Q: The target is the anti-sigma factor antagonist from Amycolatopsis.

Target sequence: MTTDEGATRSATASVVRTEASGDSGRVLLLGEIDHGAVDQLDQAVEKLLGSGVIHLVLDFEGLNFFDSACISALIRAKTSAEEQGGTVKLANVDRYARRILDITGLLGSFTIEGEESPSARA

Starting binder: NDEELKRQFRYVFQLIEEFREKGEDAEELYEEAKDIINELIERKKDELKEEEEEDEEDREILRKFIRFLRSLMEYLDEIKEQQ

In silico complex, binder last:
């Protein structure tokens, strides 16, 4: 078996991993995402949206640290998915991530998986 | 508290963006942003020293927040170097 398509660079330093099914995708955020690594997140989102995914979940479970560059990338992902009629949710948002989102004024801009979504049908 | 912190963050982001746009003609914006970021770092470091009875998660969040502020200072310095 030859190498995975383009995997040698991704396998050694990936801060993202993607999973997709139909028009839905999940982006697993890994390790630390800062100005030096944020392009990987942007590229992963772009690739998913280019493949027909429009509903994204950005999963924070494996994310240990992020800075303002990552925050900008979250906004870009949301904007891009919504431009295609889709959505972005955040998953496994820990107390650090919640604190940063709150301080930067973005906590109300994202739907967080596992939070009480309105049970009333919208 | 949180409202003051949110106002300070909004102001710092405004300073950084304006400095990025104006470059060397706006050195005072760089200095002001730097001063505010450093003041916030020192304040949070003092807060960390006083959190003896808080659980470890609270302390870790504070450490990460301090690191976030330092990363913001690094970004500000990168903008200056590219000027």
């Amino acid at each position: 078996m030859t190498t995975d398509e383009g995997a040698t660079r991704s396998a050694t330093a990936s801060v993202v991993r993607t999973e997709a099914s139909g028009d839905s995708g999940r982006v697993l955020l890994l390790g630390e995402i800062d100005h030096g690594a944020v392009d990987q997140l942007d590229q992963a989102v772009e690739k998913l949206l280019g493949s027909g995914v429009i509903h994204l979940v950005l999963d924070f479970e494996g994310l240990n640290f992020f800075d303002s560059a990552c925050i900008s990338a979250l906004i870009r992902a949301k904007t891009s998915a919504e431009e295609q009629g889709g959505t972005v949710k955040l998953a496994n948002v820990d107390r650090y991530a919640r604190r940063i989102l709150d301080i930067t004024g973005l906590l109300g801009s994202f739907t967080i998986e596992g939070e009480e979504s309105p049970s009333a049908r919208a | 508290n949180d409202e003051e912190l949110k106002r300070q963050f909004r102001y710092v982001f405004q300073l950084i963006e304006e400095f990025r746009e104006k470059g060397e003609d706006a050195e005072e914006l760089y200095e002001e942003a730097k001063d505010i970021i450093n003041e916030l770092i020192e304040r949070k470091k003092d807060e960390l020293k006083e959190e003896e009875e808080e659980d470890e998660e609270d302390r870790e969040i504070l450490r990460k927040f301090i690191r976030f502020l330092r990363s913001l200072m690094e970004y500000l310095d990168e903008i200056k170097e590219q000027q």

A: All structures and binding effects here come from computation, not measurement.

Q: If the binder mutations F9→L, K64→L and F68→M were made, would binding suffer?

A: Yes, predicted binding suffers greatly, and no reliable pose emerges. In the starting binder, F9 rests on target I103, F68 covers D67, S68, I71 and I100, and K64 hydrogen-bonds to the target's N64 backbone. Losing two rings and that bond together may be too much.

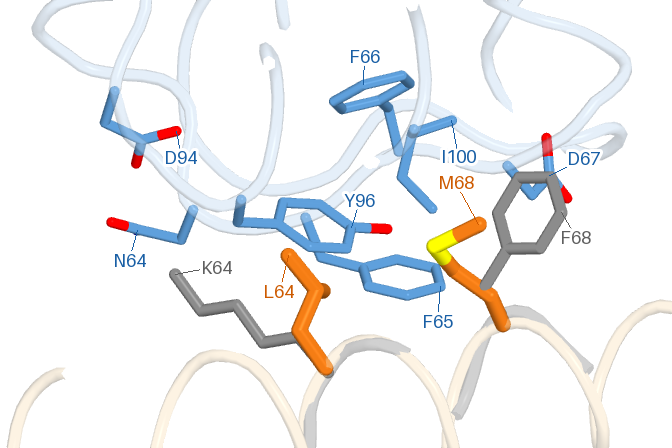
Binder F68→M and K64→L overlaid on the earlier pose, old side chains gray and new ones orange, with target residues including N64, Y96 and I100 in blue. Only one of the repeated predictions is pictured each time, with dashes for its possible hydrogen bonds; the text goes by what most predictions agree on, which may be fewer bonds.

Q: Is a variant with E57→K and R67→H predicted to gain or lose affinity?

A: It is predicted to lose a great deal. Binder E57 and R67 form salt bridges with target R95 and E32, respectively. Lysine reverses one charge and histidine largely removes the other, which may explain why the variant cannot be placed with confidence.

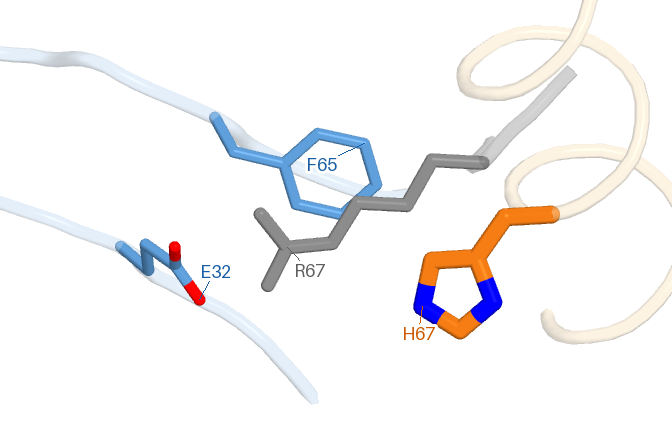
Binder R67→H beside target E32 and F65.

Q: Might K6→R, D58→G and K64→E make it bind more poorly?

A: Yes, much poorer binding is expected, with an uncertain pose. Arginine keeps the charge facing target D102, but glycine cannot pair with target R95, and glutamate cannot donate lysine's hydrogen bond to the target backbone. That charge reversal at position 64 may be the main cause.

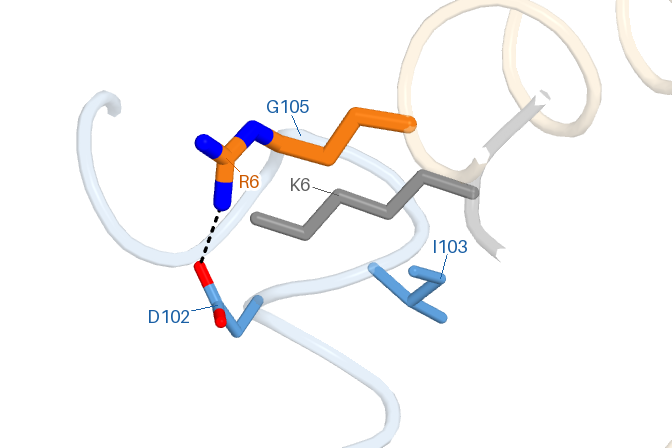
Binder K6→R beside target D102, I103 and G105.

Q: Would binding suffer with E57→V, R67→N and L72→M?

A: Yes, heavily, according to the prediction. None of the new side chains holds a target contact, and binder K64 loses its hydrogen bond. The salt bridges from positions 57 and 67 to target R95 and E32 disappear, again suggesting that at least one matters.

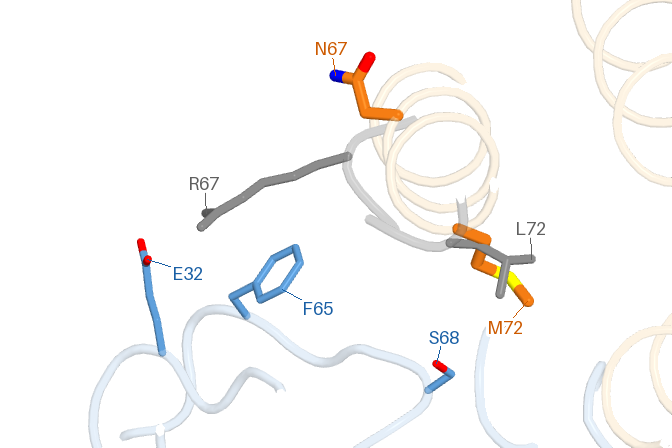
Binder R67→N and L72→M with target E32, F65 and S68.

Q: Is a variant with N38→Q and F65→V predicted to gain or lose affinity?

A: It is predicted to gain, and it replaces the start as the running best. Binder F65 lies against target I100, whereas valine only brushes Y96, R99 and I100. Binder position 38 has no lasting contact either way. A smaller residue may let helix 3 settle better, but the contacts do not clearly explain the gain.

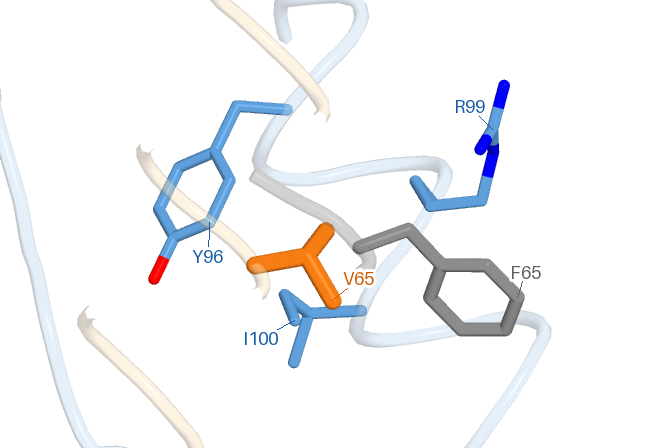
Binder F65→V among target Y96, R99 and I100.

Q: Might adding F9→V and L76→A weaken binding?

A: Yes, weaker binding is expected, so neither stays. Valine only grazes target I103, where the ring sits snugly. Binder F68 gains target T104, but binder S71 loses its hydrogen bond to D67. Position 76 has no stable target contact, so any effect there is probably through the binder's fold.

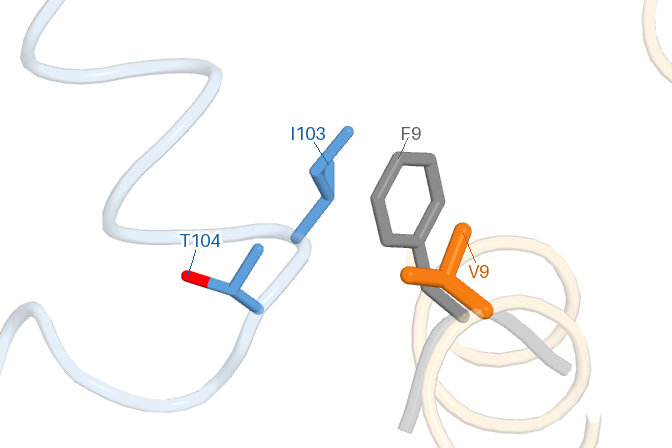
Binder F9→V beside target I103 and T104.

Q: If Y75→N and E78→D were made, would binding suffer?

A: No, it is expected to hold about steady, and the running best stays. Binder Y75 leans on target H35 and E78 skims it. Asparagine just reaches H35 and S68, and aspartate loses contact, so this edge seems to contribute little.

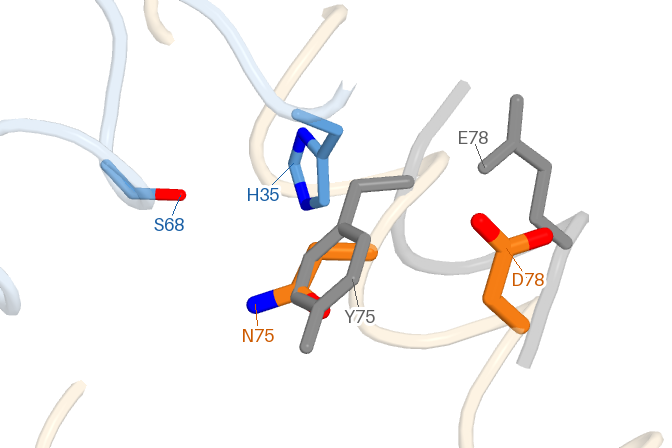
Binder Y75→N and E78→D near target H35 and S68.

Q: Should predicted affinity rise or fall with K6→R, S71→A and E78→S?

A: It is predicted to rise, and all three carry forward. Arginine keeps lysine's salt bridge to target D102 and its packing against D102 and I103. Alanine gives up the hydrogen bond to target D67, and serine leaves target H35. Arginine's broader charged group may pair better, but the contacts show no obvious cause.

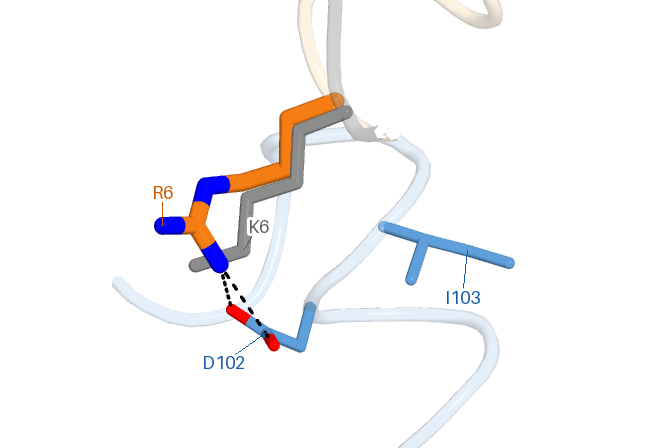
Binder K6→R with target D102 and I103.

Q: Might a variant with A26→P and I61→T bind more poorly?

A: No, it is expected to bind better, and it becomes the running best. Threonine stays against target R95 and Y96 but releases R99. Proline sits in a binder loop off the interface and may stiffen that loop. In helix 1, binder D2 and L5 lose their contacts, including D2's unfavorable approach to target D102. Meanwhile, binder R10 reaches T104 and gains a salt bridge and backbone hydrogen bond with D102. That shift may help, whichever mutation causes it.

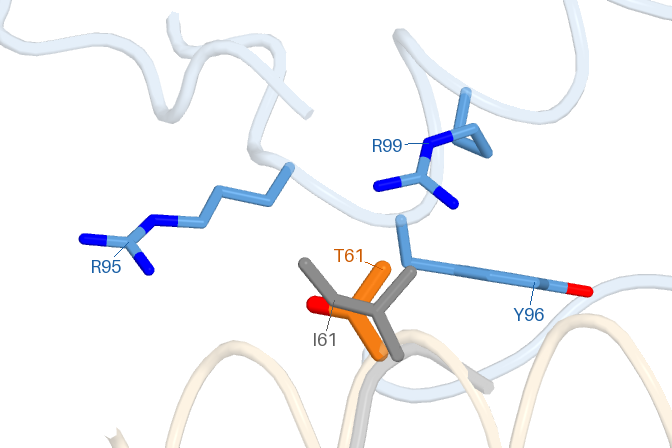
Binder I61→T beside target R95, Y96 and R99.

Q: Would R10→M and E57→Q hurt binding?

A: Yes, modelled binding drops sharply. Methionine retains only target G105, losing T104 and both polar links to D102. Glutamine still hydrogen-bonds to target R95 but cannot form a salt bridge, and binder R20 stops packing against target S68. Removing two charge pairs is a plausible cause.

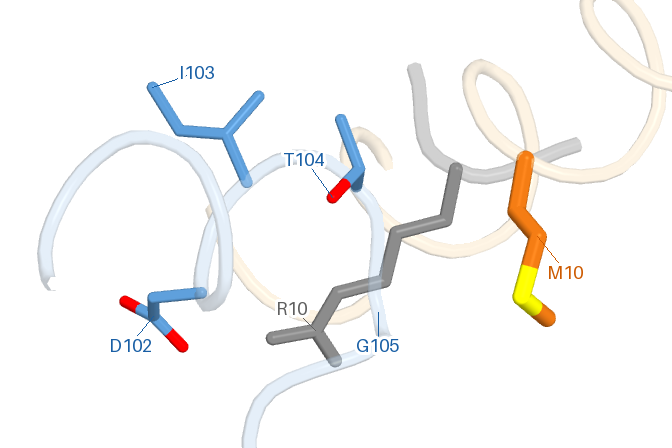
Binder R10→M beside target D102, T104 and G105.

Q: Is a gain or loss of affinity expected from F13→L, K44→V and E57→D?

A: A large loss is expected. Binder F13 spans target S68, I71 and T104, while leucine reaches only T104. Aspartate touches target R95 without a salt bridge, and binder R10 and E17 lose their polar links to D102 and S72. Valine removes a like charge near target R99, apparently without compensating.

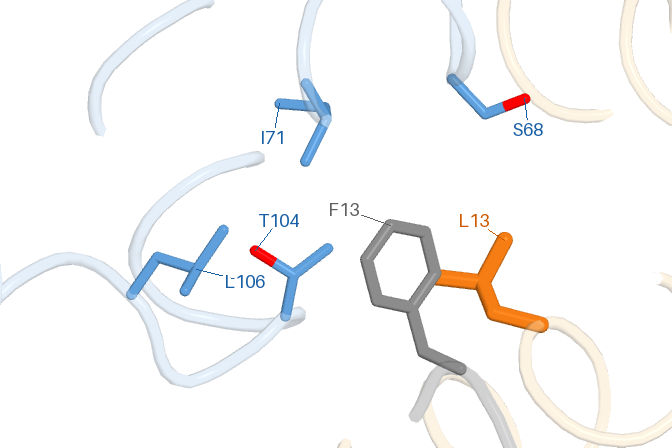
Binder F13→L among target S68, I71, T104 and L106.

Q: Might R20→N and L69→M give poorer binding?

A: Yes, poorer binding is expected. Binder R20 hydrogen-bonds to target S68 and S72 and lies along S68 and A69; the shorter asparagine keeps only the S72 bond. Binder E21 also loses its salt bridge to target R76. Methionine's closer fit against target I103 seems insufficient to offset this.

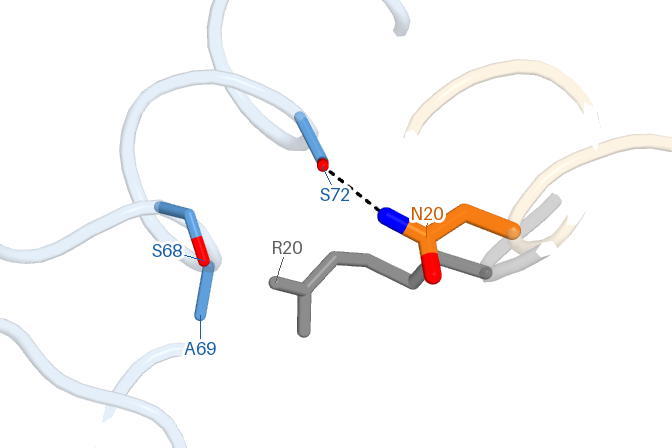
Binder R20→N near target S68, A69 and S72.

Q: If D55→Q and K64→M were made, would binding suffer?

A: Yes, it is predicted to suffer badly. Glutamine drops the binder loop's salt bridge to target R95. Methionine nestles against target F65 and Y96 but cannot replace lysine's hydrogen bond to the N64 backbone. Binder T61 and V65 also slip off Y96, so the damage may extend along helix 3.

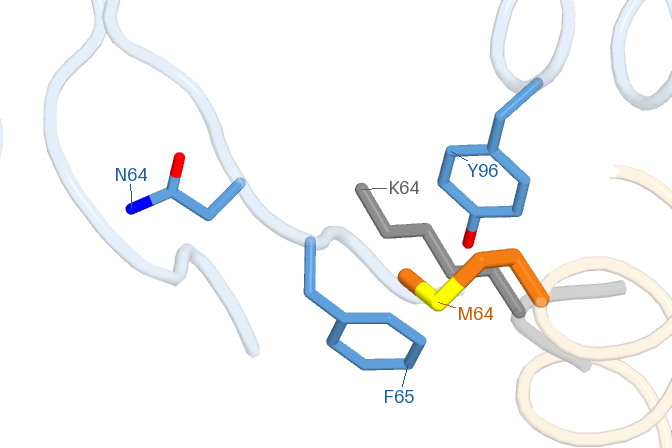
Binder K64→M with target N64, F65 and Y96.

Q: Which way is affinity predicted to go with R10→Y, R67→Q and L69→R?

A: It is predicted to fall steeply, and no dependable pose appears. The first two mutations remove the charges that pair with target D102 and E32. The third puts a charge where leucine lightly meets the hydrophobic target I103. Any of them could be responsible.

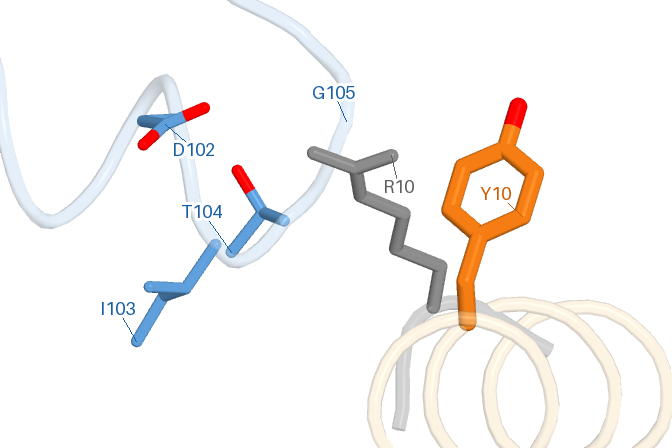
Binder R10→Y overlaid on the earlier pose, near target D102, T104 and G105.

Q: Might the E57→D and D58→G variant be expected to bind more poorly?

A: No, predicted binding is similar, and the running best is unchanged. In this round aspartate 57 keeps the salt bridge to target R95, although glycine gives up its own and binder E47 loses one to target R99. With binder D55 also paired to R95, one acid there seems dispensable.

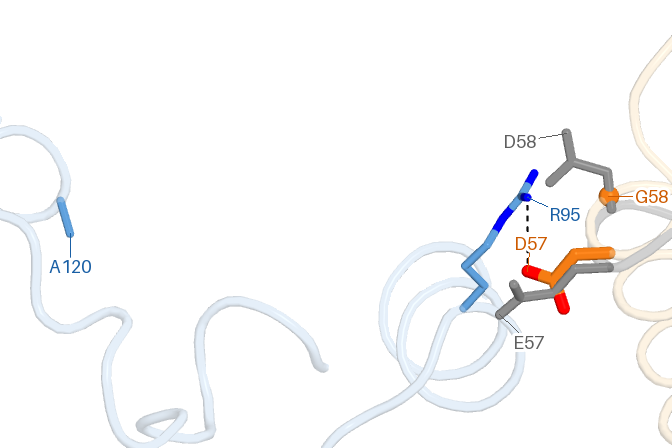
Binder E57→D and D58→G near target R95 and A120.

Q: Would binding suffer with E17→Q and V65→Q?

A: Yes, computed binding is far worse, and the placement is uncertain. Binder E17 hydrogen-bonds to target S72, which glutamine could still do. Binder V65 now fits against target Y96, R99 and I100, so a longer, polar side chain there is the likelier cause.

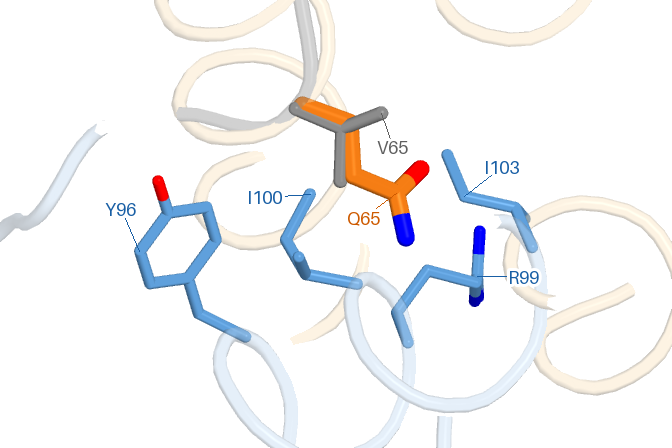
Binder V65→Q overlaid on the earlier pose, among target Y96, R99, I100 and I103.

Q: Is a variant with E57→K, F68→L and L69→V expected to gain or lose affinity?

A: It is expected to lose heavily, with no trustworthy pose. Binder F68 spreads across a target patch that includes F66, I71, Y96 and I100, which leucine probably cannot fill. Lysine would face the positive target R95, and valine shortens a side chain that only just reaches target I103. Their effects cannot be separated here.

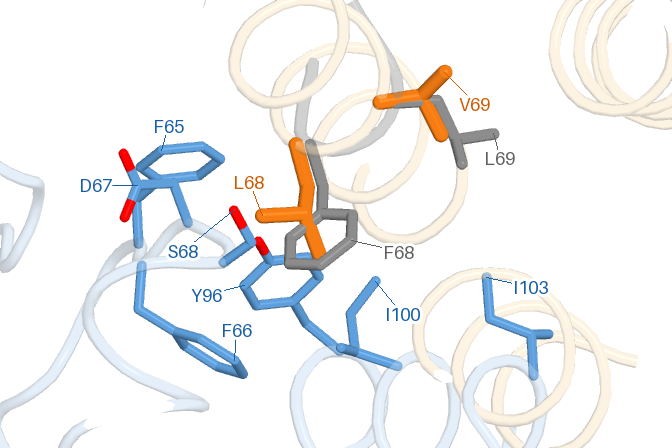
Binder F68→L and L69→V overlaid on the earlier pose, with target F66, Y96, I100 and I103.

Q: Might F13→L with D58→G be expected to bind more poorly?

A: Yes, poorer binding is expected. Leucine again keeps only target T104, glycine scarcely meets R95, and binder R10 loses its links to D102 and G105. Binder L5 and Y75 gain contacts, but binder D2 returns near the like charge of target D102. Since D58→G is tolerated alongside E57→D, the missing ring is the main suspect.

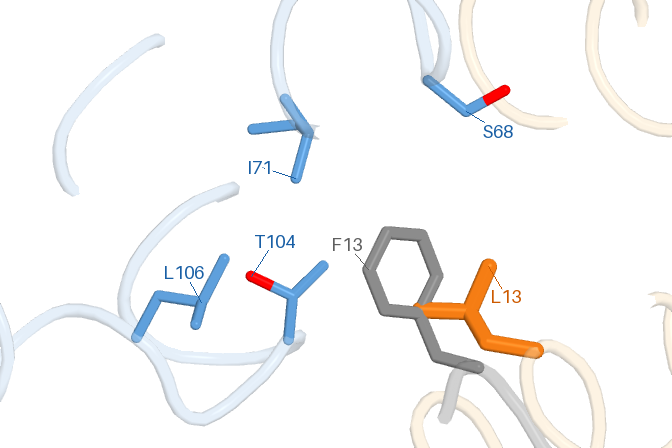
Binder F13→L beside target S68, I71, T104 and L106.

Q: Which design is best overall?

A: The one carrying K6→R, A26→P, N38→Q, I61→T, F65→V, S71→A and E78→S. It is predicted to bind far better than the start, with a confidently modelled interface.

Final binder: NDEELRRQFRYVFQLIEEFREKGEDPEELYEEAKDIIQELIERKKDELKEEEEEDEEDRETLRKVIRFLRALMEYLDSIKEQQ

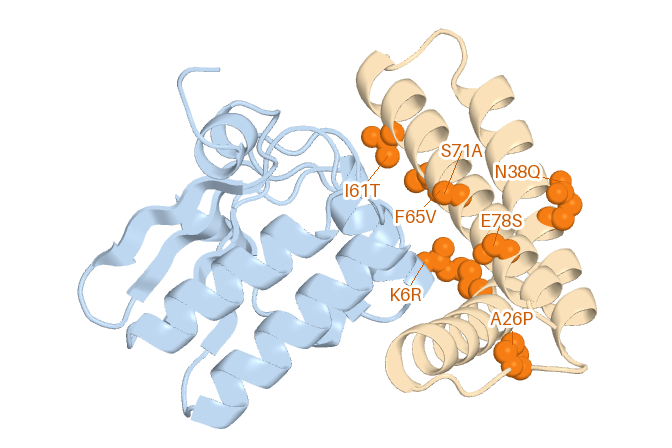
The whole final complex, target pale blue and binder pale orange, with side chains that differ from the start as orange spheres.

Q: What does this target want from a binder?

A: The predictions favor aromatic rings at binder positions 9, 13 and 68, covering target I71, I100, I103 and T104, with a small nonpolar residue at 65. Around that core, they favor arginines at 6 and 10 for target D102, at 20 for target S68 and S72, and at 67 for target E32. Lysine suits 64, where it reaches the target backbone, and acids suit 55 and 57, facing target R95. Binder positions 58, 75 and 78 look more forgiving.

Every round combines mutations, so these preferences are inferences. The predictions argue against shrinking the three rings, placing polar or charged side chains at 65 or 69, and neutralizing or reversing the charges at 10, 57, 64 and 67.